The starting design is an antibody Fv modelled against 30S ribosomal protein S17 from Candidatus Tremblaya phenacola.

Target sequence: MVHTIKAVVSSRKSNKTITVTTNTKHKHSLYNKYISKRKRLQVHDENNLFKVGDLVHITNVKPISKTKSWTALFAFNSSYK

Starting design: VH: QVQLQESGPGLVAPSQSLSITCTVSGFSLTRYYVNWVRQPPGKGLEWLGMIDYDGDTYYNSALKSRLSISKDNSKSQVFLKMNSLHTDDTARYYCARLYYTWLDYWGQGTTVTVSS VL: DIVLTQSPASLSASVGETVTITCRASGNKPYDIAWYQQKQGKSPQLLVYYTSKLADGVPSRFSGSGSGTQYSLKINSLQPDDFGSYYCQHIYRPLTFGGGTKLEIK

The two are predicted to dock like this:
Amino acid sequence: MVHTIKAVVSSRKSNKTITVTTNTKHKHSLYNKYISKRKRLQVHDENNLFKVGDLVHITNVKPISKTKSWTALFAFNSSYK
Amino acid sequence: QVQLQESGPGLVAPSQSLSITCTVSGFSLTRYYVNWVRQPPGKGLEWLGMIDYDGDTYYNSALKSRLSISKDNSKSQVFLKMNSLHTDDTARYYCARLYYTWLDYWGQGTTVTVSS
Amino acid sequence: DIVLTQSPASLSASVGETVTITCRASGNKPYDIAWYQQKQGKSPQLLVYYTSKLADGVPSRFSGSGSGTQYSLKINSLQPDDFGSYYCQHIYRPLTFGGGTKLEIK
């Protein structure tokens, strides 16, 4: 199971919560073809550190709350790419 | 058991390039991030950058114009390149595995001396 | 942009003493931190994660605490093996370390 995924913060409307948009691509080994899905997720941001536009790394390996299964680990902006 | 081991040139002249290889075992580079950290003699730890499971890279903003991190998943190797070396780049260089938000396993480090 | 300020920068203490090292984050938002121990001539090793959780094999005489922007590592009953340098770290942009605290035998 993938331990982290990357997503962009699309909104911040609640305390300790961000909404992110993911774009998950799957490469089929037999068909050499990418399948792309876009999802919106509610993600826990315990310290209110992440802003709209941030590229965040999120995980669901460690449950944080009953209503959120994803938590934000860290983010980088373009100055670190 | 998880292990990381750095291999570097030892002595390098100023203005030249540094190349260090981190060889890992006990885990897959497709599932974990690897970080580079350096420590000048008698000084603290400085984060240089990291490479994620997809091969995307992130660098310390003060150094990013001189840094390049890459990997070869099939060889279990992560590579650090630093261009335009100064004597201030003399340090012990470490690779370390990121688990969640902390570095749980570190290599023994390799010392690089930048001197003419 | 976030700076971690450790204090003291160095500390002398005797075996058996209790010491406290602090790590303060710049700004006014809460963080979580990790602590690393680096013995003389060795690599850093993870000591504490999520502010207060001990890494495997770390003796219970070590304890981490804190919230907001102020964090502490306390070492009860110092042993000879505890002398070395200690670093705090946050992971939330950028990934950076505190300046370190060198713990020396008195």
């Amino acid at each position: 199971m993938v331990h982290t995924i990357k997503a962009v913060v699309s909104s911040r409307k609640s305390n300790k919560t961000i909404t992110v948009t993911t774009n998950t691509k799957h490469k089929h080994s037999l068909y050499n073809k990418y399948i792309s899905k876009r999802k919106r997720l509610q993600v826990h941001d315990e310290n209110n550190l992440f802003k709209v536009g941030d590229l965040v790394h999120i995980t669901n390996v460690k449950p944080i709350s009953k209503t959120k299964s994803w938590t934000a680990l860290f983010a980088f902006n373009s100055s670190y790419k | 058991q998880v292990q990381l081991q750095e291999s570097g040139p030892g002595l390098v002249a100023p203005s030249q390039s540094l190349s260090i290889t981190c060889t890992v075992s006990g885990f897959s580079l497709t599932r974990y991030y690897v970080n580079w950290v350096r420590q000048p003699p008698g000084k603290g730890l400085e984060w240089l950058g990291m490479i994620d499971y997809d091969g995307d890279t992130y660098y310390n903003s003060a150094l990013k114009s001189r840094l390049s991190i890459s990997k070869d998943n099939s060889k279990s190797q992560v590579f650090l390149k630093m261009n335009s070396l100064h004597t201030d780049d003399t340090a012990r260089y470490y690779c370390a595995r990121l688990y969640y938000t902390w570095l749980d396993y570190w290599g023994q480090g390799t010392t690089v001396t930048v001197s003419s | 942009d976030i700076v971690l300020t450790q204090s003291p920068a160095s500390l002398s203490a005797s075996v058996g003493e209790t010491v406290t090292i602090t790590c303060r984050a710049s700004g006014n938002k809460p963080y979580d931190i990790a602590w690393y121990q680096q013995k003389q001539g060795k690599s850093p090793q993870l000591l504490v994660y999520y502010t207060s959780k001990l890494a495997d094999g770390v003796p219970s005489r070590f304890s981490g605490s804190g919230s907001g922007t102020q964090y502490s590592l306390k070492i009860n009953s110092l042993q000879p093996d505890d002398f070395g340098s200690y670093y705090c770290q946050h992971i939330y942009r950028p990934l950076t370390f505190g300046g370190g605290t060198k713990l020396e035998i008195k």

Every structure and outcome here comes from computation, with nothing measured at the bench. H: and L: mark the antibody's heavy and light chains, each numbered sequentially, and residues without a prefix belong to the target.

In CDR-H2, H:Asp52, H:Asp54 and H:Asp56 form salt bridges with Lys6, while H:Tyr53 rests on Thr4. H:Tyr33 and H:Tyr58 hydrogen-bond to His57 and, with H:Met50 and H:Leu98, cover the aromatic patch of Phe74 and Phe76. CDR-H3 reaches Leu73, the light chain meets the loop from Asn47 to Phe50, and L:Arg93 pairs with Asp54. This design is our first reference, the best so far against which each candidate is compared.

## Candidate 1

Our calculations indicate that glutamine in place of H:Asp54 is roughly neutral toward complex formation. The salt bridge to Lys6 becomes a hydrogen bond. With H:Asp52 and H:Asp56 still supplying negative charge, a neutral polar partner seems sufficient here. The reference stands.

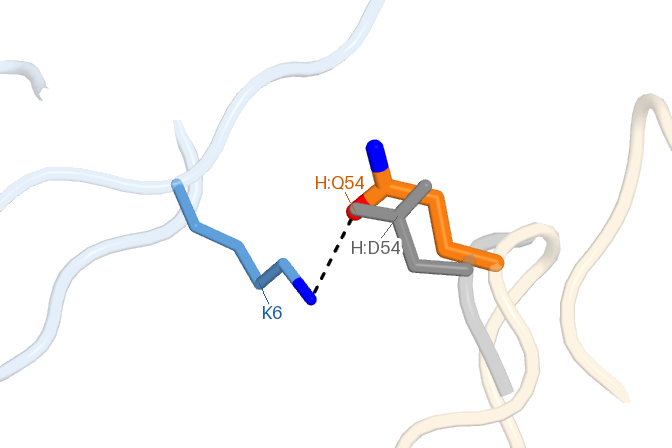
Glutamine in place of H:Asp54 beside Lys6, with the old side chain gray, the new one orange and target residues blue. Only one of the repeated predictions is pictured each time, with dashes for its possible hydrogen bonds; a bond that most other predictions lack is treated as absent in the text.

## Candidate 2

Predicted effect on affinity of leucine in place of H:Tyr32, glutamate in place of H:Asp56 and asparagine in place of L:Asp32: essentially none. H:Leu32 finds a nonpolar contact with Val2, and the longer H:Glu56 trades Lys6 for Lys81. L:Asp32 only grazed Asn47, and its replacement has no steady partner. H:Tyr53 also slides from Thr4 toward Ile5 and Lys6. Nothing is carried forward.

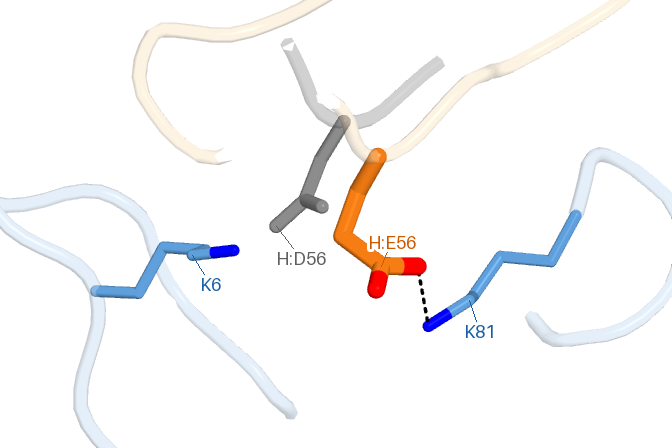
Glutamate in place of H:Asp56, with Lys6 and Lys81.

## Candidate 3

With leucine in place of H:Tyr33, methionine in place of H:Tyr59 and asparagine in place of L:Tyr92, predicted affinity falls below the reference. The old residues touched His57 and Phe74, the backbone of Tyr80, and Leu49 and Phe50, respectively. No reliable pose emerges, so we cannot tell which loss matters, and we discard the set.

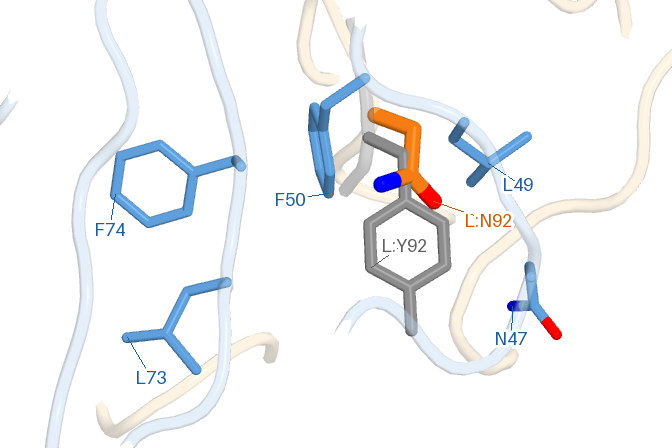
Asparagine in place of L:Tyr92, overlaid on the earlier pose near Leu49, Phe50 and Phe74.

## Candidate 4

So, how does arginine in place of H:Thr101 compare with the reference? It is predicted to bind tighter. Threonine simply lay against Leu73; arginine keeps that contact and adds hydrogen bonds to the backbone of Ala72 and Leu73. A long side chain tipped with hydrogen-bond donors suits exposed backbone carbonyls, which probably explains the gain. H:Tyr100 also settles onto Leu73. This candidate becomes the reference.

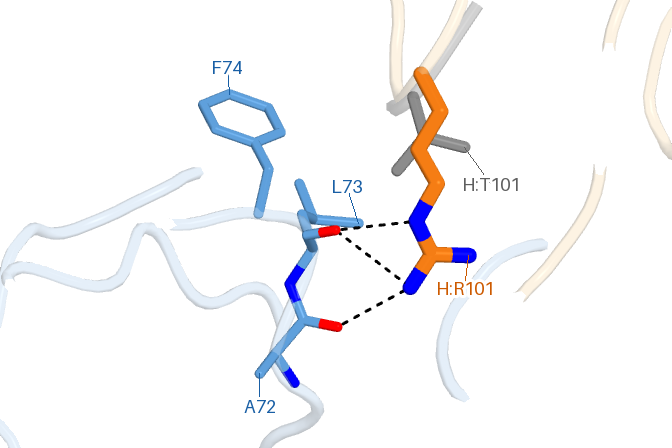
Arginine in place of H:Thr101, with Ala72, Leu73 and Phe74.

## Candidate 5

The calculations indicate that glycine in place of H:Asp52, glycine in place of L:Tyr31 and tyrosine in place of L:Arg93 strongly disfavor complex formation. The mutations remove the charges that paired with Lys6 and Asp54. They also delete the L:Tyr31 ring, which in the current reference lies across Asp45, Glu46, Leu49 and Phe50. Any of these losses could matter, and there is no trustworthy pose to inspect. The reference stays.

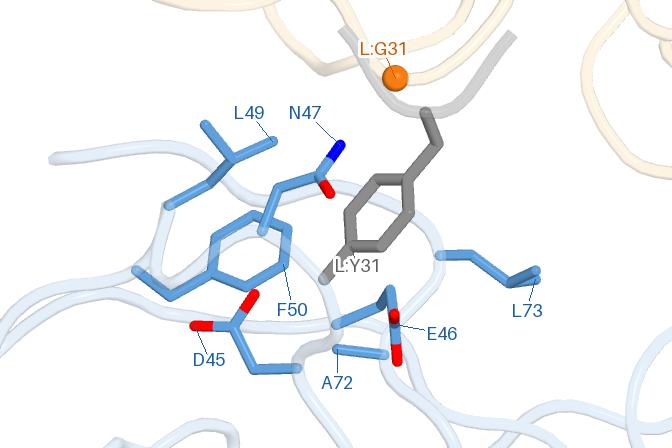
Glycine in place of L:Tyr31, overlaid on the earlier pose near Asp45, Glu46, Leu49 and Phe50.

## Candidate 6

Expected effect on affinity of asparagine in place of L:Pro30: little or none. Both residues hydrogen-bond to Asn47 through their backbone, which does not require a particular side chain. Asparagine adds some packing there, while L:Lys29 loses its backbone bond to Asn47 and L:Tyr31 its bond to Asp45. We keep the reference.

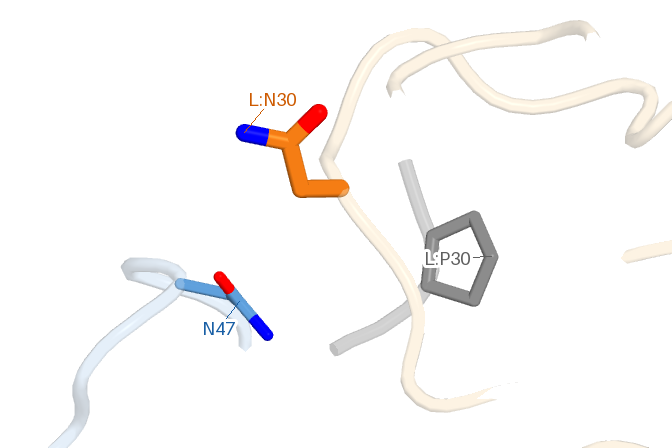
Asparagine in place of L:Pro30 beside Asn47, with the old binder overlaid on the new pose.

## Candidate 7

With glutamate in place of L:Lys29, modelled affinity drops relative to the reference. Lysine lay against Asn47 and bonded to it through the backbone, whereas glutamate only brushes Asn47 and Leu49. Candidate 6 lost that bond harmlessly, so charge may be the better explanation: this target loop also carries Asp45 and Glu46. The lysine stays.

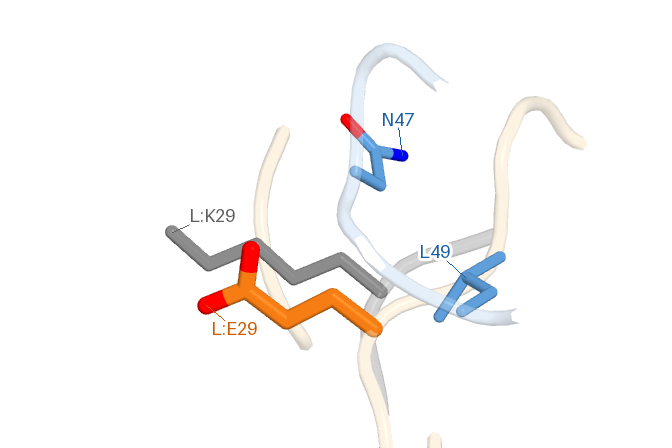
Glutamate in place of L:Lys29, with Asn47 and Leu49.

## Candidate 8

Next come tyrosine in place of H:Asp52, asparagine in place of H:Tyr53 and leucine in place of L:Asn28, and the predicted binding is far weaker than the reference's. The old residues engaged Lys6, Thr4 and Leu49, respectively, and the variant finds no dependable pose. As in candidate 5, H:Asp52 is gone, which makes it a suspect without isolating it. None of these mutations is kept.

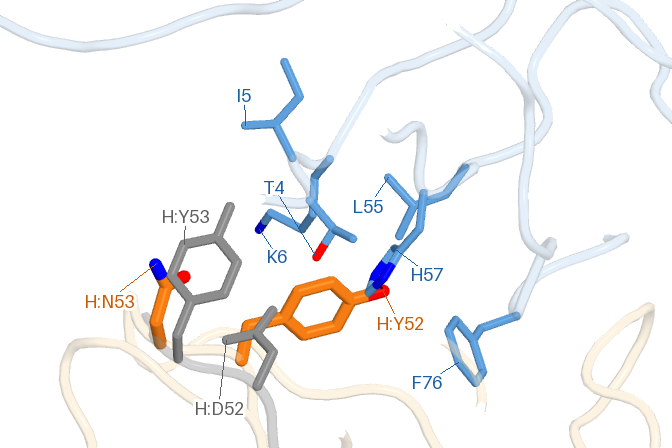
Tyrosine in place of H:Asp52 and asparagine in place of H:Tyr53, near Thr4, Lys6 and His57.

## Candidate 9

By our calculations, glutamate in place of H:Asp56, lysine in place of H:Tyr99 and asparagine in place of L:Tyr92 are together about neutral toward complex formation. H:Glu56 hardly reaches Lys6, and H:Lys99 gives up Met1 and Val2. L:Asn92 leaves Leu49 and Phe50 but touches Phe74 and bonds to the Ala75 backbone. Its tolerance here suggests that it may not account for candidate 3 by itself. The reference is unchanged.

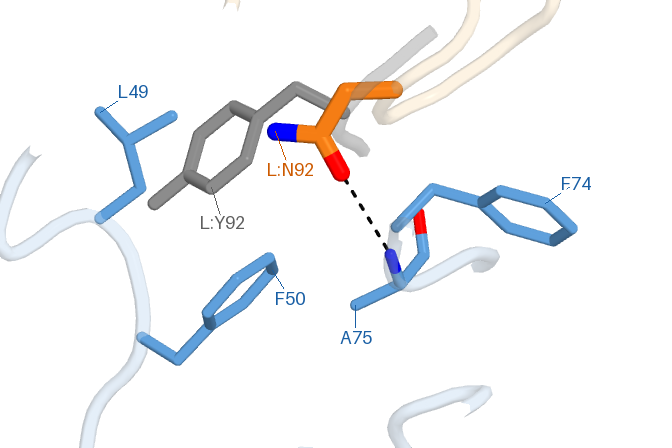
Asparagine in place of L:Tyr92, with Leu49, Phe50, Phe74 and Ala75.

## Candidate 10

Predicted effect on affinity of aspartate in place of H:Tyr53: detrimental. Tyrosine covered Thr4 and hydrogen-bonded to its backbone, while aspartate makes no lasting contact. The short side chain probably cannot reach the strand, and it crowds more charge into an already acidic loop. Nearness to Lys6 is evidently not enough to make an acid useful, and the tyrosine stays.

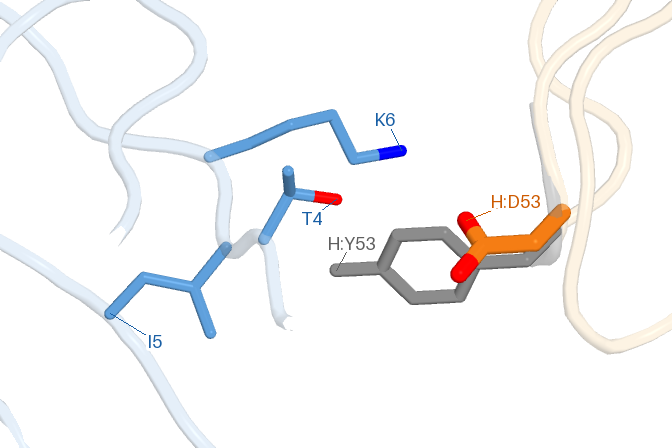
Aspartate in place of H:Tyr53, with Thr4, Ile5 and Lys6.

## Candidate 11

With glutamate in place of H:Asp54, phenylalanine in place of H:Tyr58 and arginine in place of L:Tyr92, predicted affinity is diminished. H:Glu54 preserves the Lys6 salt bridge. H:Phe58 still lies against His57 and Phe76 but has no hydroxyl to bond to His57. L:Arg92 keeps Leu49 while losing Phe50 and the backbone bond to Ala75. The latter two mutations are the likelier causes, though we cannot separate them. The reference holds.

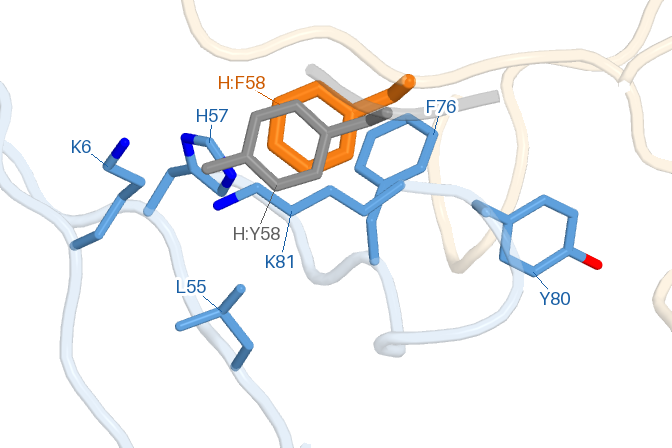
Phenylalanine in place of H:Tyr58, with Leu55, His57, Phe76 and Lys81.

## Candidate 12

So, isoleucine in place of H:Tyr99 versus the reference: the two are expected to bind about equally. Isoleucine keeps Val2 and releases Met1, so a ring seems unnecessary at this edge. H:Tyr58 also loses its bond to His57 without apparent cost, a caution against blaming that bond alone for candidate 11. We do not adopt the mutation.

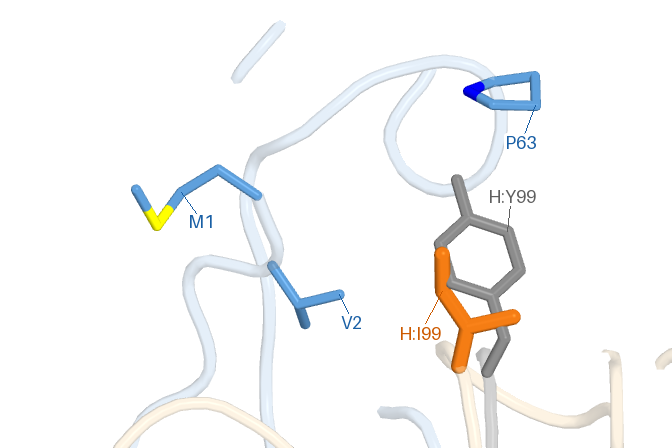
Isoleucine in place of H:Tyr99, with Met1 and Val2.

## Candidate 13

Computation indicates that tryptophan in place of H:Arg31, glutamine in place of H:Tyr58 and arginine in place of L:Tyr31 heavily disfavor complex formation. H:Arg31 touched only Met1, whereas the tyrosines made broad contacts, H:Tyr58 around His57 and Phe76 and L:Tyr31 between Asp45 and Phe50. Flexible polar side chains may be poor substitutes for those rings, but no credible pose is available to check. The set is dropped.

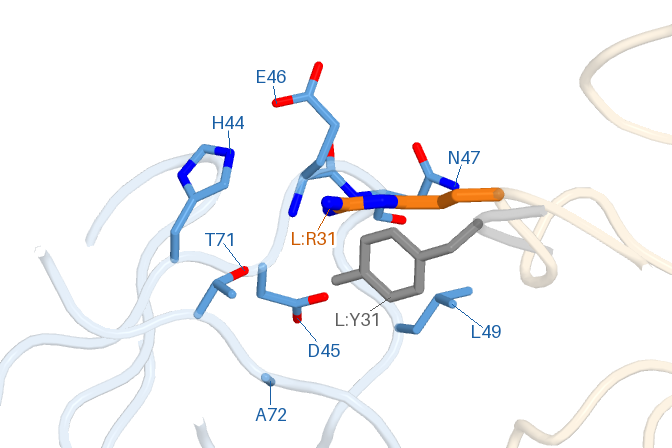
Arginine in place of L:Tyr31, overlaid on the earlier pose near Asp45, Glu46 and Leu49.

## Candidate 14

Modelled effect on affinity of asparagine in place of H:Tyr33, asparagine in place of L:Pro30 and methionine in place of L:Pro94: strongly beneficial. The local contacts do not explain it. H:Tyr33 bonded to Thr4 and His57 and leaned on Phe74, L:Pro30 bonded to Asn47, and L:Pro94 rested on Phe76 and Tyr80, yet all the replacements only skim the target.

The pose shifts, however. H:Thr57 gains a backbone hydrogen bond with Ser79, H:Tyr53 an extra bond to Thr4, and H:Asp54 packing against Lys6. Removing a bulky ring or a rigid proline may let the antibody seat better. L:Asn30 was neutral alone, but no single mutation can take the credit. All three enter the new reference.

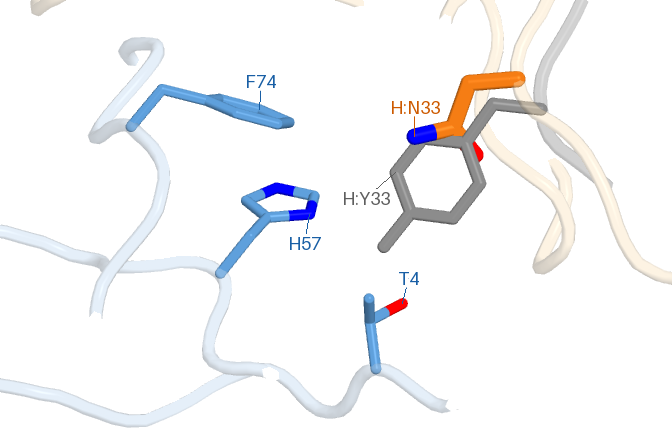
Asparagine in place of H:Tyr33, with Thr4, His57 and Phe74.

## Candidate 15

With glutamine in place of H:Asp54, now on the new reference, predicted affinity is retained. A hydrogen bond again replaces the salt bridge to Lys6, and H:Tyr53 loosens its hold on Thr4. The charge at this position thus looks dispensable in both poses. The reference remains.

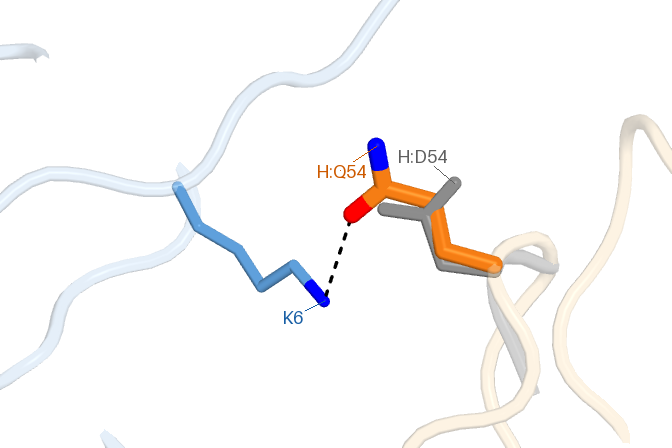
Glutamine in place of H:Asp54, with Lys6.

## Candidate 16

Now take glutamate in place of H:Asp56, lysine in place of H:Tyr99 and lysine in place of L:Arg93: the variant is predicted to bind much like the reference. H:Glu56 gives up the Lys6 salt bridge and H:Lys99 only grazes Val2, while H:Thr57 bonds further to Ser79. L:Lys93 maintains the salt bridge with Asp54, suggesting that either basic residue can serve. These mutations are not carried forward.

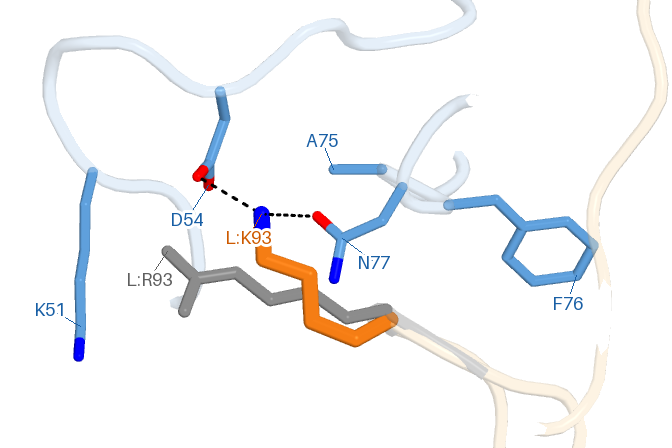
Lysine in place of L:Arg93, with Lys51, Asp54 and Ala75.

## Candidate 17

Our calculations indicate that phenylalanine in place of H:Tyr100, serine in place of L:Ile91 and aspartate in place of L:Tyr92 sharply disfavor complex formation. H:Tyr100 touched Val2 and Leu73, and L:Ile91 lay against Phe74 and Phe76. L:Tyr92 covered Leu49 and Phe50 and hydrogen-bonded to Asp54. Serine offers little nonpolar surface, and aspartate could repel Asp54, but without a convincing pose both explanations remain conjecture. The reference stands.

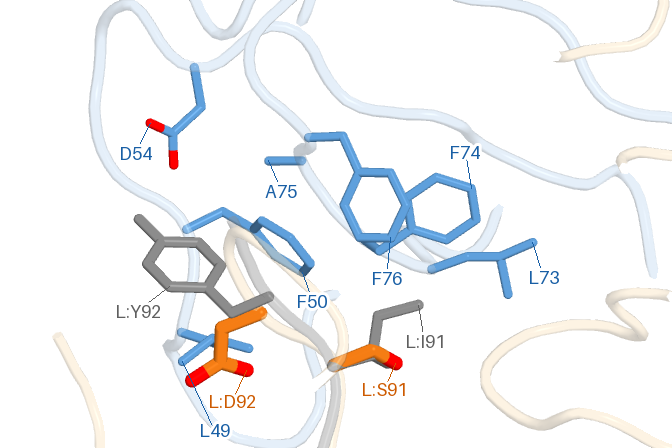
Aspartate in place of L:Tyr92 and serine in place of L:Ile91, overlaid on the earlier pose near Phe50, Asp54, Phe74 and Phe76.

The best design overall is candidate 14, which carries H:Asn33, H:Arg101, L:Asn30 and L:Met94. It is predicted to bind far better than the start, although confidence in its modelled interface is only moderate.

Final design: VH: QVQLQESGPGLVAPSQSLSITCTVSGFSLTRYNVNWVRQPPGKGLEWLGMIDYDGDTYYNSALKSRLSISKDNSKSQVFLKMNSLHTDDTARYYCARLYYRWLDYWGQGTTVTVSS VL: DIVLTQSPASLSASVGETVTITCRASGNKNYDIAWYQQKQGKSPQLLVYYTSKLADGVPSRFSGSGSGTQYSLKINSLQPDDFGSYYCQHIYRMLTFGGGTKLEIK

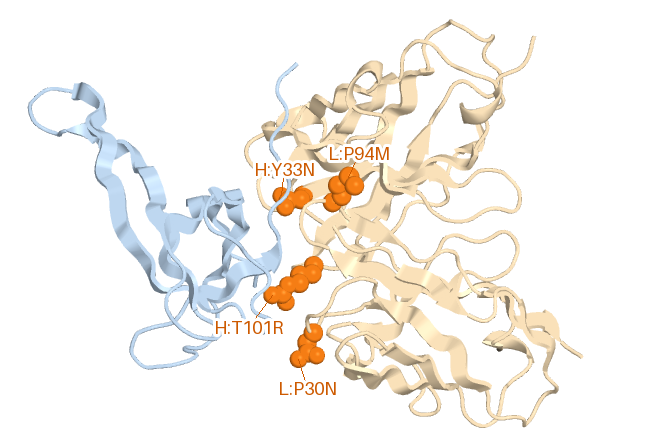
The final complex, with the target pale blue, the binder pale orange and the side chains that differ from the start as orange spheres.

What does this target want? The predictions favor nonpolar cover for Phe74 and Phe76, supplied by H:Trp47, H:Met50, H:Tyr58, H:Leu98 and L:Ile91, with L:Tyr92 extending onto Leu49 and Phe50. Around that patch they favor arginine at H:101 for the backbone of Ala72 and Leu73, tyrosine at H:53 for Thr4, and a basic residue at L:93 facing Asp54. Lys6 is best met by an acidic CDR-H2 that retains H:Asp52, while H:54 accepts glutamine and H:56 glutamate. H:99 is permissive, and H:Asn33, L:Asn30 and L:Met94 are favored as a set.

The predictions argue against aspartate at H:53 and glutamate at L:29. Less certainly, because these mutations came only in groups, they argue against replacing H:Asp52, removing the rings of H:Tyr58 and L:Tyr31, shrinking L:Ile91, or putting a charge at L:92.